Student: The surface this binder covers is a helical face with neighboring strands and loops, on DNA primase from Streptomyces, possibly just one domain of it. The binder is a 63-residue minibinder.

Target sequence: MADELVTVPVGVAWDVARLPAAEGWRTVQILQNLGEAGPVLLGPKGVEVMVPVGAAHDWDLPGARVLARAEHVDVPPPRVVAPHTRHRHTWIVPPTGEPAVLTDADALYGAYAAALATGASAR

Starting binder: MIKFKFNTENSSPESIVEFIKFLKEILGDENKELLRQIKEELIEQFAETSEQREELERLLKEI

The two are predicted to dock like this:
């Protein structure tokens, strides 16, 4: 089972911001345009963006949730990148390097806020 | 607006269909236009011939 999904605790190597799938997809596009995207996972609960531990503590945007220390995320091997999937999980942006370069929490906040505004406008 | 770069190496039509089915489920009916754009982007990145394009279009149309 060790080569399938791995359960990783929140708050050890990274914290996690979970976004709704559509807004999360747009958020990641914005981050990639800016050259700011660190690891981003797509799973059954939405788009999960890995940020530095402790950096995302002031989030108040609708739909987004910063995962608590008691939570875990299931991750596929880094080579499982969209459109390849493993058990309904795929990396949109895989982790690279040691340690992996994470998404800046302020950049993520701004990108998500922009994605929310675009989505509301498009409706 | 912005194109994702998908992993085209060792990808198969089956993996693409599975990914789009998964994405449809989590995006929901209110995001049909986004799903359509992602389908087109995948087809553009994977199809090297008109035959491959037609195959992918046929497979994804039913999702």

How do they fit together?

Tutor: The binder's opening loop runs past the target's Val81 to His84, while its first two helices cover the target's Ala21, Ala22, Trp25 and Leu42. All structures and binding effects here are computed estimates that no experiment has tested. Each trial edits the baseline, meaning the best binder so far.

Student: The first trial is Glu9Asn, in the opening loop, where the glutamate's backbone hydrogen-bonds to the target's His84. What happens?

Tutor: Predicted binding is essentially unchanged, so the baseline stays. Asparagine keeps the bond, probably because a backbone interaction depends little on the side chain.

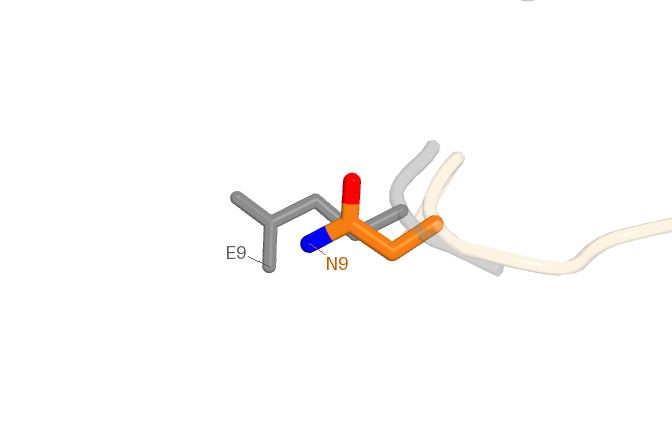
Glu9Asn, with the old side chain gray and the new one orange; target residues are blue in close-ups, but none is near enough to be drawn here. Only one of the repeated predictions is pictured each time, with dashes for its possible hydrogen bonds; the description keeps to bonds found in a majority of the models.

Student: What about Phe19Glu/Leu42Phe? Phe19, in helix 1, touches the target's Trp25, Leu42, Ala82 and Pro83. The binder's own Leu42, in helix 2, touches the target's Pro83.

Tutor: This variant is far less likely to bind, by the model, and is dropped. No reliable pose emerges. Burying a charge among nonpolar residues is a plausible cause, though this trial cannot separate the edits.

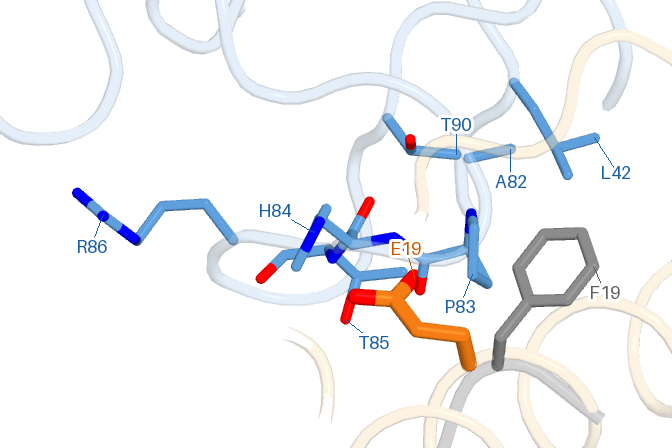
Phe19Glu, laid onto the earlier pose, with target residues including Leu42, Ala82 and Pro83.

Student: And Leu23Phe? That helix 1 leucine rests against the target's Trp25.

Tutor: It scores level with the baseline, and leucine stays. The ring reaches both Trp25 and Leu42 of the target, so there seems to be room for a larger hydrophobic group, without an evident gain.

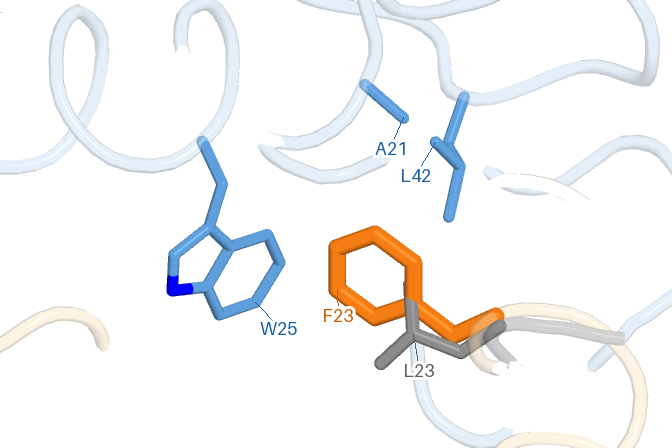
Leu23Phe with the target's Ala21, Trp25 and Leu42.

Student: Next is Leu27Ile/Asn31Glu. Leu27, in helix 1, touches the target's Ala21 and Ala22, and Asn31, in the following loop, touches that same Ala22.

Tutor: The pair is predicted to boost binding and becomes the baseline. Both positions keep their contacts, and Glu31 adds salt bridges to the target's Arg26 and Arg123. Charge pairing may explain the gain, but the isoleucine could contribute too.

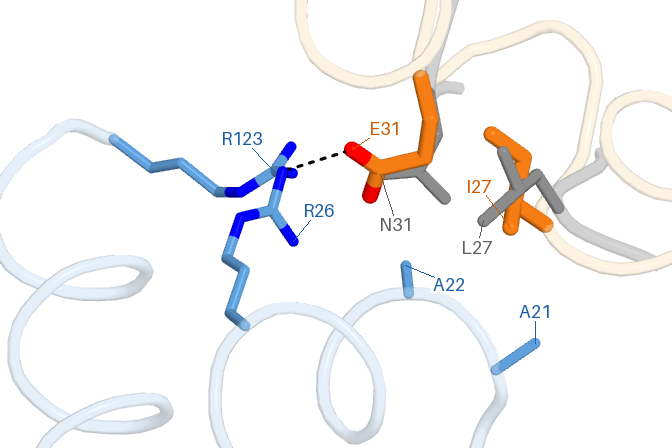
Leu27Ile/Asn31Glu with the target's Ala21, Ala22, Arg26 and Arg123.

Student: How does Ile27Leu/Leu34Tyr fare? Ile27 covers those two target alanines, and Leu34, in helix 2, lies against the target's Ala22 and Trp25.

Tutor: It scores below the baseline and is discarded. Leu27 touches the same alanines. Tyr34 keeps the leucine's partners and adds hydrogen bonds to the target's Gln29 and Arg26 backbone, while the opening loop gains one hydrogen bond and loses another. These contacts don't explain the decline.

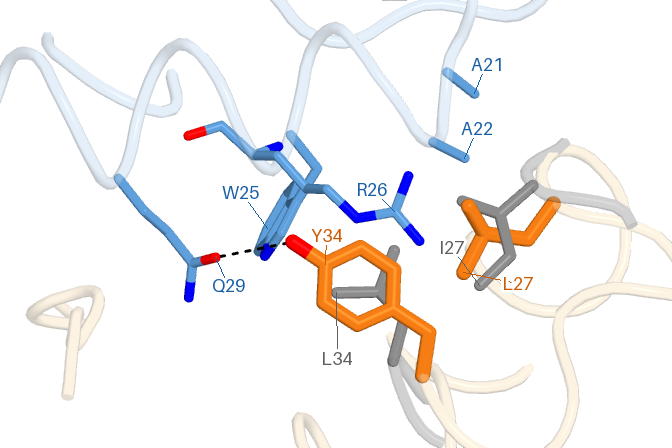
Ile27Leu/Leu34Tyr with the target's Ala21, Ala22, Trp25, Arg26 and Gln29.

Student: Then comes Asn7Lys/Leu34Glu. Asn7 touches the target's Val81 and His84 and forms a backbone-to-backbone hydrogen bond with its Ala82. Leu34 still meets the target's Ala22 and Trp25.

Tutor: These edits are predicted to diminish binding, so neither is kept. Lys7 preserves the old contacts and adds a hydrogen bond to the target's Arg79 backbone. Glu34 forms a salt bridge with the target's Arg26 but gives up the leucine's packing, which may be worth more.

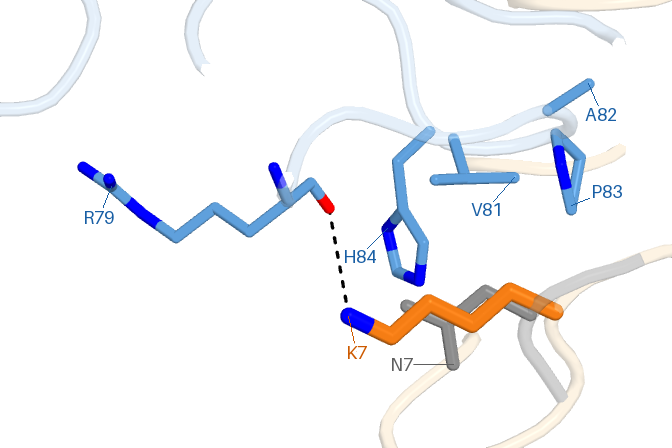
Asn7Lys with the target's Arg79, Val81, Ala82, Pro83 and His84.

Student: What of Ile2Phe/Glu9Met? In this baseline, Ile2's backbone hydrogen-bonds to the target's Asn33, and Glu9 only grazes the target's His84.

Tutor: The variant is about as likely to bind, by the model, and the baseline holds. Phe2 trades the hydrogen bond for packing against Asn33, while Met9's backbone bonds to His84. These loop positions appear tolerant.

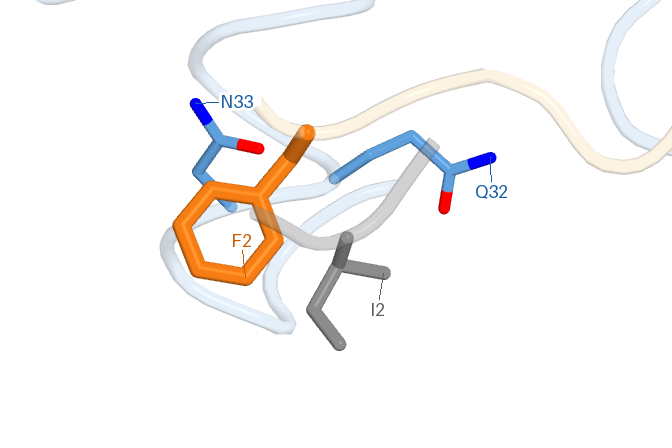
Ile2Phe with the target's Gln32 and Asn33.

Student: And Met1Leu/Glu31His? Met1 brushes the target's Asn33, while Glu31 touches the target's Ala22 and pairs with its Arg26 and Arg123.

Tutor: Predicted binding hardly moves, and the edits are left behind. Leu1 remains marginal. His31 keeps the Ala22 contact but loses both salt bridges, as the binder's Leu34 gains contact with Arg26. Those bridges therefore look dispensable, which weakens the charge explanation for the earlier gain.

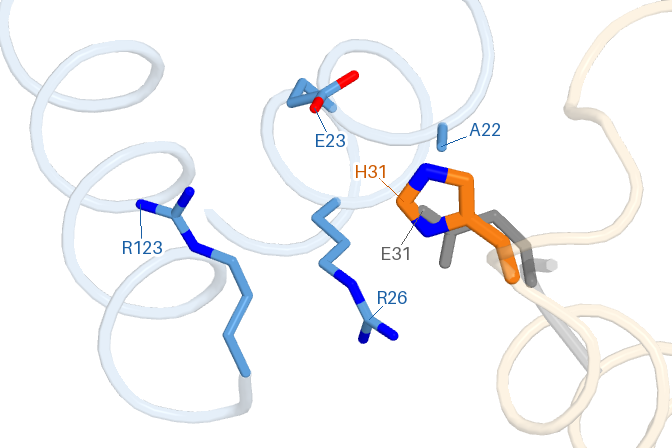
Glu31His with the target's Ala22, Glu23, Arg26 and Arg123.

Student: Now consider Ser15Asp/Ile26Glu/Phe46Trp. In helix 1, Ser15 grazes the target's Pro83, and Ile26 touches the target's Ala21, Leu42 and Pro44. Phe46, in helix 2, has no consistent target contact.

Tutor: Together they score above the baseline, and all are carried forward. Glu26 stays against Pro44 and forms a salt bridge with the target's Arg88. Asp15 lightly touches the target's Pro83 and His84, and Trp46 has no lasting contact. An acid beside that arginine is an attractive explanation, but no edit is isolated.

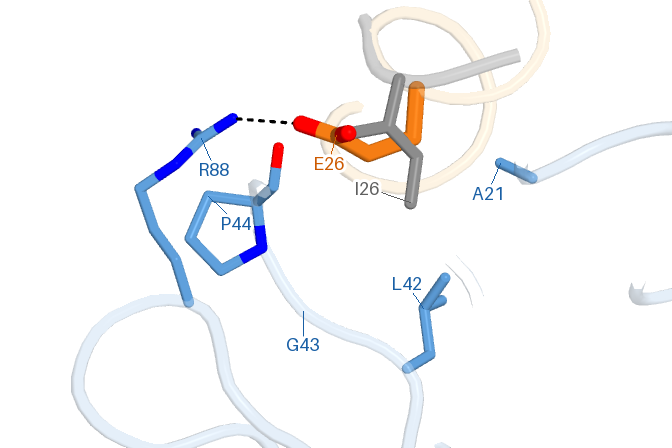
Ile26Glu with the target's Ala21, Leu42, Gly43, Pro44 and Arg88.

Student: What does Lys5Ser/Leu34Phe do? Lys5, in the opening loop, skims the target's Val81, and Leu34 sits against the target's Ala22 and Trp25.

Tutor: It is predicted to diminish binding sharply and is set aside. Ser5 makes only glancing contacts. Phe34 keeps Trp25 but loses Ala22, and the binder's Phe4 loses the target's Gln32 and Val93. A rigid ring may fit poorly where leucine sat, although the serine could share responsibility.

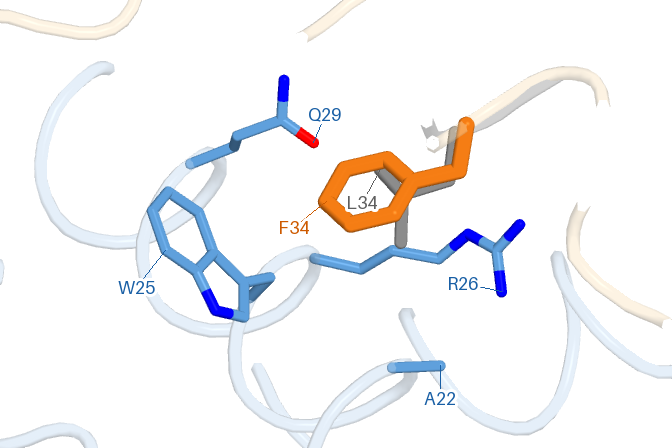
Leu34Phe with the target's Ala22, Trp25, Arg26 and Gln29.

Student: What about the binder's Leu42Phe by itself? The leucine touches the target's Pro83.

Tutor: This design is more likely to bind, by the model, and becomes the baseline. Phe42 covers both Ala82 and Pro83 of the target, amid some shifts in other contacts. Aromatic rings often stack well against proline, which may be the benefit. The result also points to Phe19Glu as the trouble in the earlier pair.

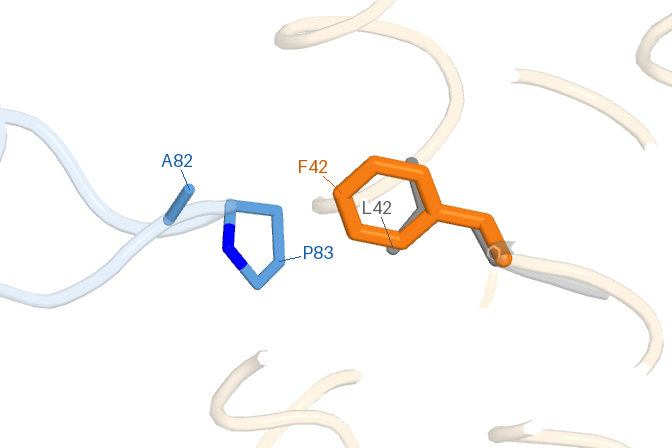
The binder's Leu42Phe with the target's Ala82 and Pro83.

Student: Next is Phe19His. The phenylalanine now contacts the target's Trp25, Leu42, Ala82, Pro83 and Thr85.

Tutor: It scores far below the baseline, so phenylalanine stays. Of those partners, His19 keeps only Ala82 and Pro83. As with glutamate, the likely problem is a polar group in largely nonpolar surroundings that offer little to replace its hydrogen bonds to water.

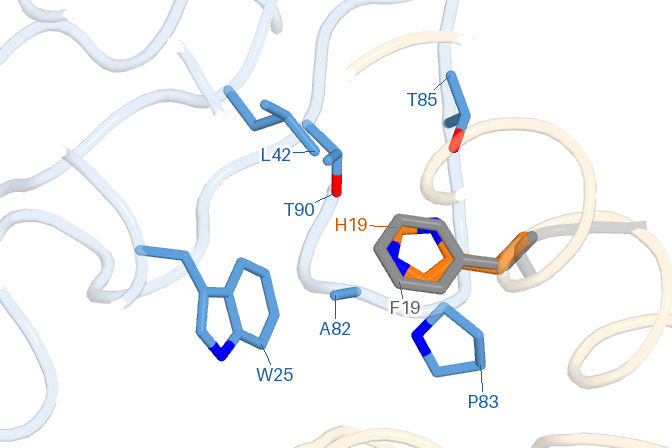
Phe19His with target residues including Trp25, Leu42, Ala82, Pro83 and Thr85.

Student: And Leu23Asp, where the leucine leans on the target's Trp25?

Tutor: The variant is much less likely to bind, by the model, and is not kept. Its pose is too uncertain to read contacts from. A short, charged side chain probably covers the tryptophan poorly and is costly to bury.

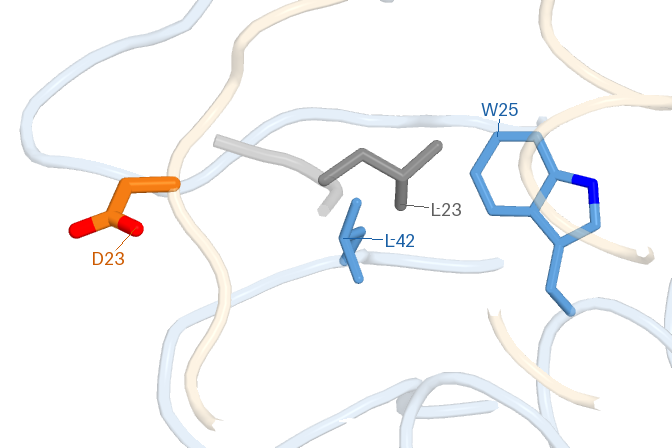
Leu23Asp, laid onto the earlier pose, with the target's Trp25 and Leu42.

Student: How about Met1Ser/Leu23Ile? Met1 has no persistent target contact, and Leu23 again starts against the target's Trp25.

Tutor: The combination is predicted to boost binding, making it the new baseline. Ile23 touches the target's Trp25 and Leu42, Ser1 just reaches the target's Asn33, and the binder's Gln37 gains a hydrogen bond to the target's Gln29. Isoleucine's shape may help, but phenylalanine reached the same partners without a gain, and the serine's share is unknown.

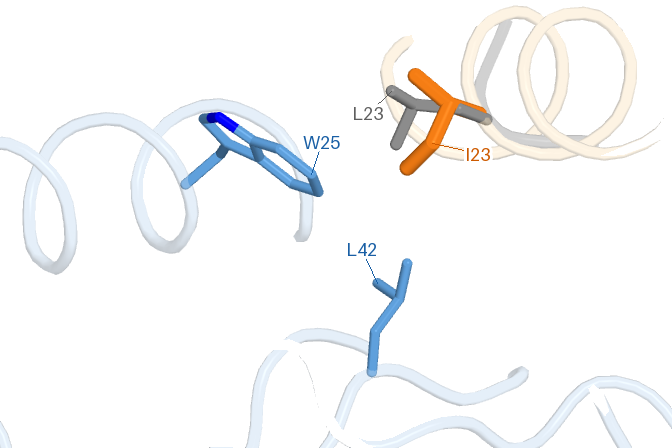
Leu23Ile with the target's Trp25 and Leu42.

Student: Then there is Phe22Met/Leu34Phe/Phe42Leu. Phe22, in helix 1, touches the target's Leu42, Thr85 and Arg88. Leu34 meets the target's Ala22, Trp25 and Arg26, and Phe42 covers its Ala82 and Pro83.

Tutor: This scores well below the baseline, a large drop, and none is retained. Met22 keeps the same partners, but Phe34 holds only Trp25, and the binder's Leu42 only Pro83. Undoing a favorable edit while placing a ring at position 34 plausibly adds up, though methionine may cost something too.

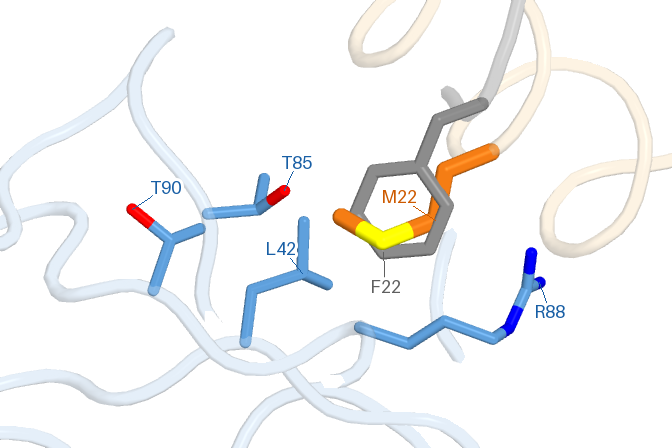
Phe22Met with the target's Leu42, Thr85, Arg88 and Thr90.

Student: What happens with Ile2Pro/Phe19Gly? Ile2 lightly touches the target's Gln32 and Asn33, while Phe19 contacts its Trp25, Leu42, Ala82, Pro83 and Thr85.

Tutor: The variant is more likely to bind, by the model, and takes over as the baseline. Pro2 has no stable contact, and Gly19 merely grazes Pro83. Elsewhere, the binder's Asp15 settles against the target's His84 and its Glu26 against the target's Leu42, while its Glu31 no longer sits close to the target's like-charged Glu23.

Student: How does that square with glutamate and histidine at position 19?

Tutor: Glycine buries no polar side chain, so perhaps those variants suffered more from what they introduced than from losing phenylalanine. Still, the contacts don't clearly explain the gain, and proline's role cannot be separated.

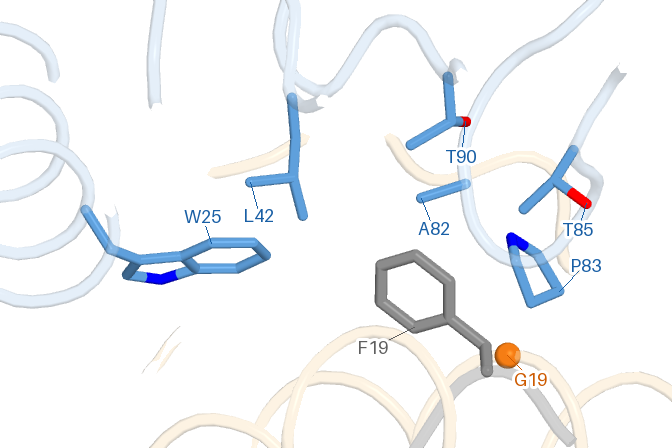
Phe19Gly with target residues including Trp25, Leu42, Ala82, Pro83 and Thr85.

Student: And Ile23Val/Leu34Phe? Ile23 touches the target's Trp25, and Leu34 touches its Ala22, Trp25 and Arg26.

Tutor: They are predicted to diminish binding greatly, and the baseline stands. The complex has no dependable pose. Valine may be too short, but every variant carrying Phe34 falls steeply, making the ring a strong suspect even though it never appears alone.

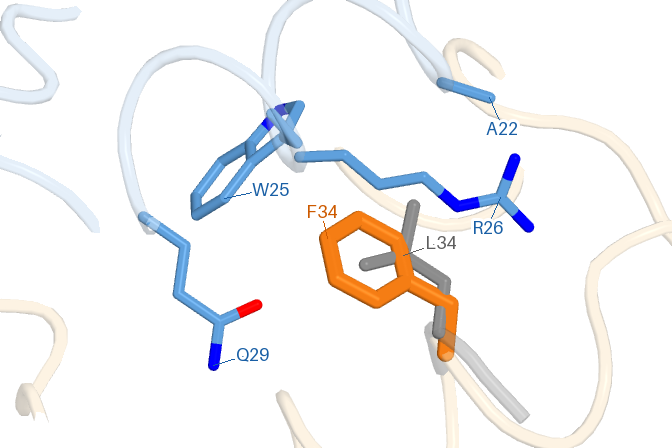
Leu34Phe with the target's Ala22, Trp25, Arg26 and Gln29.

Student: Which design is best overall?

Tutor: The baseline reached with Ile2Pro/Phe19Gly. It has a confidently modeled interface and is far more likely to bind than the start, by the model. It carries Met1Ser/Ile2Pro/Ser15Asp/Phe19Gly/Leu23Ile/Ile26Glu/Leu27Ile/Asn31Glu/Leu42Phe/Phe46Trp.

Final binder: SPKFKFNTENSSPEDIVEGIKFIKEEIGDEEKELLRQIKEEFIEQWAETSEQREELERLLKEI

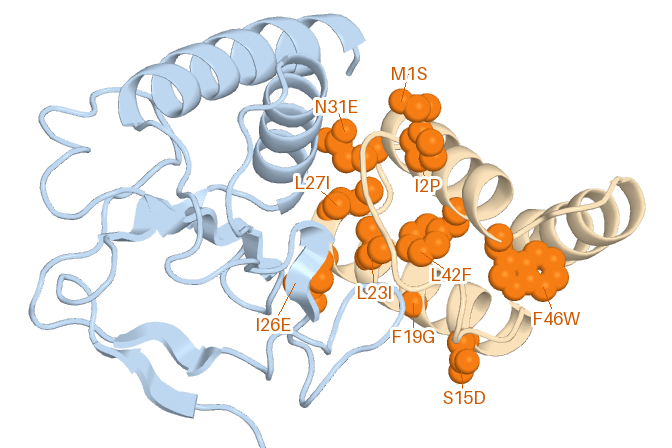
The whole final complex, with the target pale blue, the binder pale orange and side chains that differ from the start as orange spheres.

Student: So what does this target want from a binder?

Tutor: The predictions favor hydrophobic cover around the target's Trp25, supplied by the binder's Phe4, Phe6, Ile23, Leu34 and Ile38, with Ile27 over the target's Ala21 and Ala22. Position 23 suits a sizable nonpolar side chain, and position 34 does best as leucine. Phenylalanine at binder position 42, against the target's Ala82 and Pro83, has the clearest support from a single edit. Phe4, Phe6 and Ile38 are never varied, so their importance is inferred from contacts.

Around that center, the binder's Asn7 bonds to the target's Ala82 backbone, Asn10 and Ser11 bond to its His84, and Phe22 packs against its Leu42, Thr85 and Arg88. The binder's acidic Glu25 and Glu26 pair with the target's Arg88, and Glu31 with its Arg26, although that last bridge seems optional. Binder positions 1, 2 and 9 look permissive.

The predictions argue against aspartate at binder position 23, against glutamate or histidine at 19, where glycine is accepted, and, less conclusively, against aromatic or acidic side chains at 34.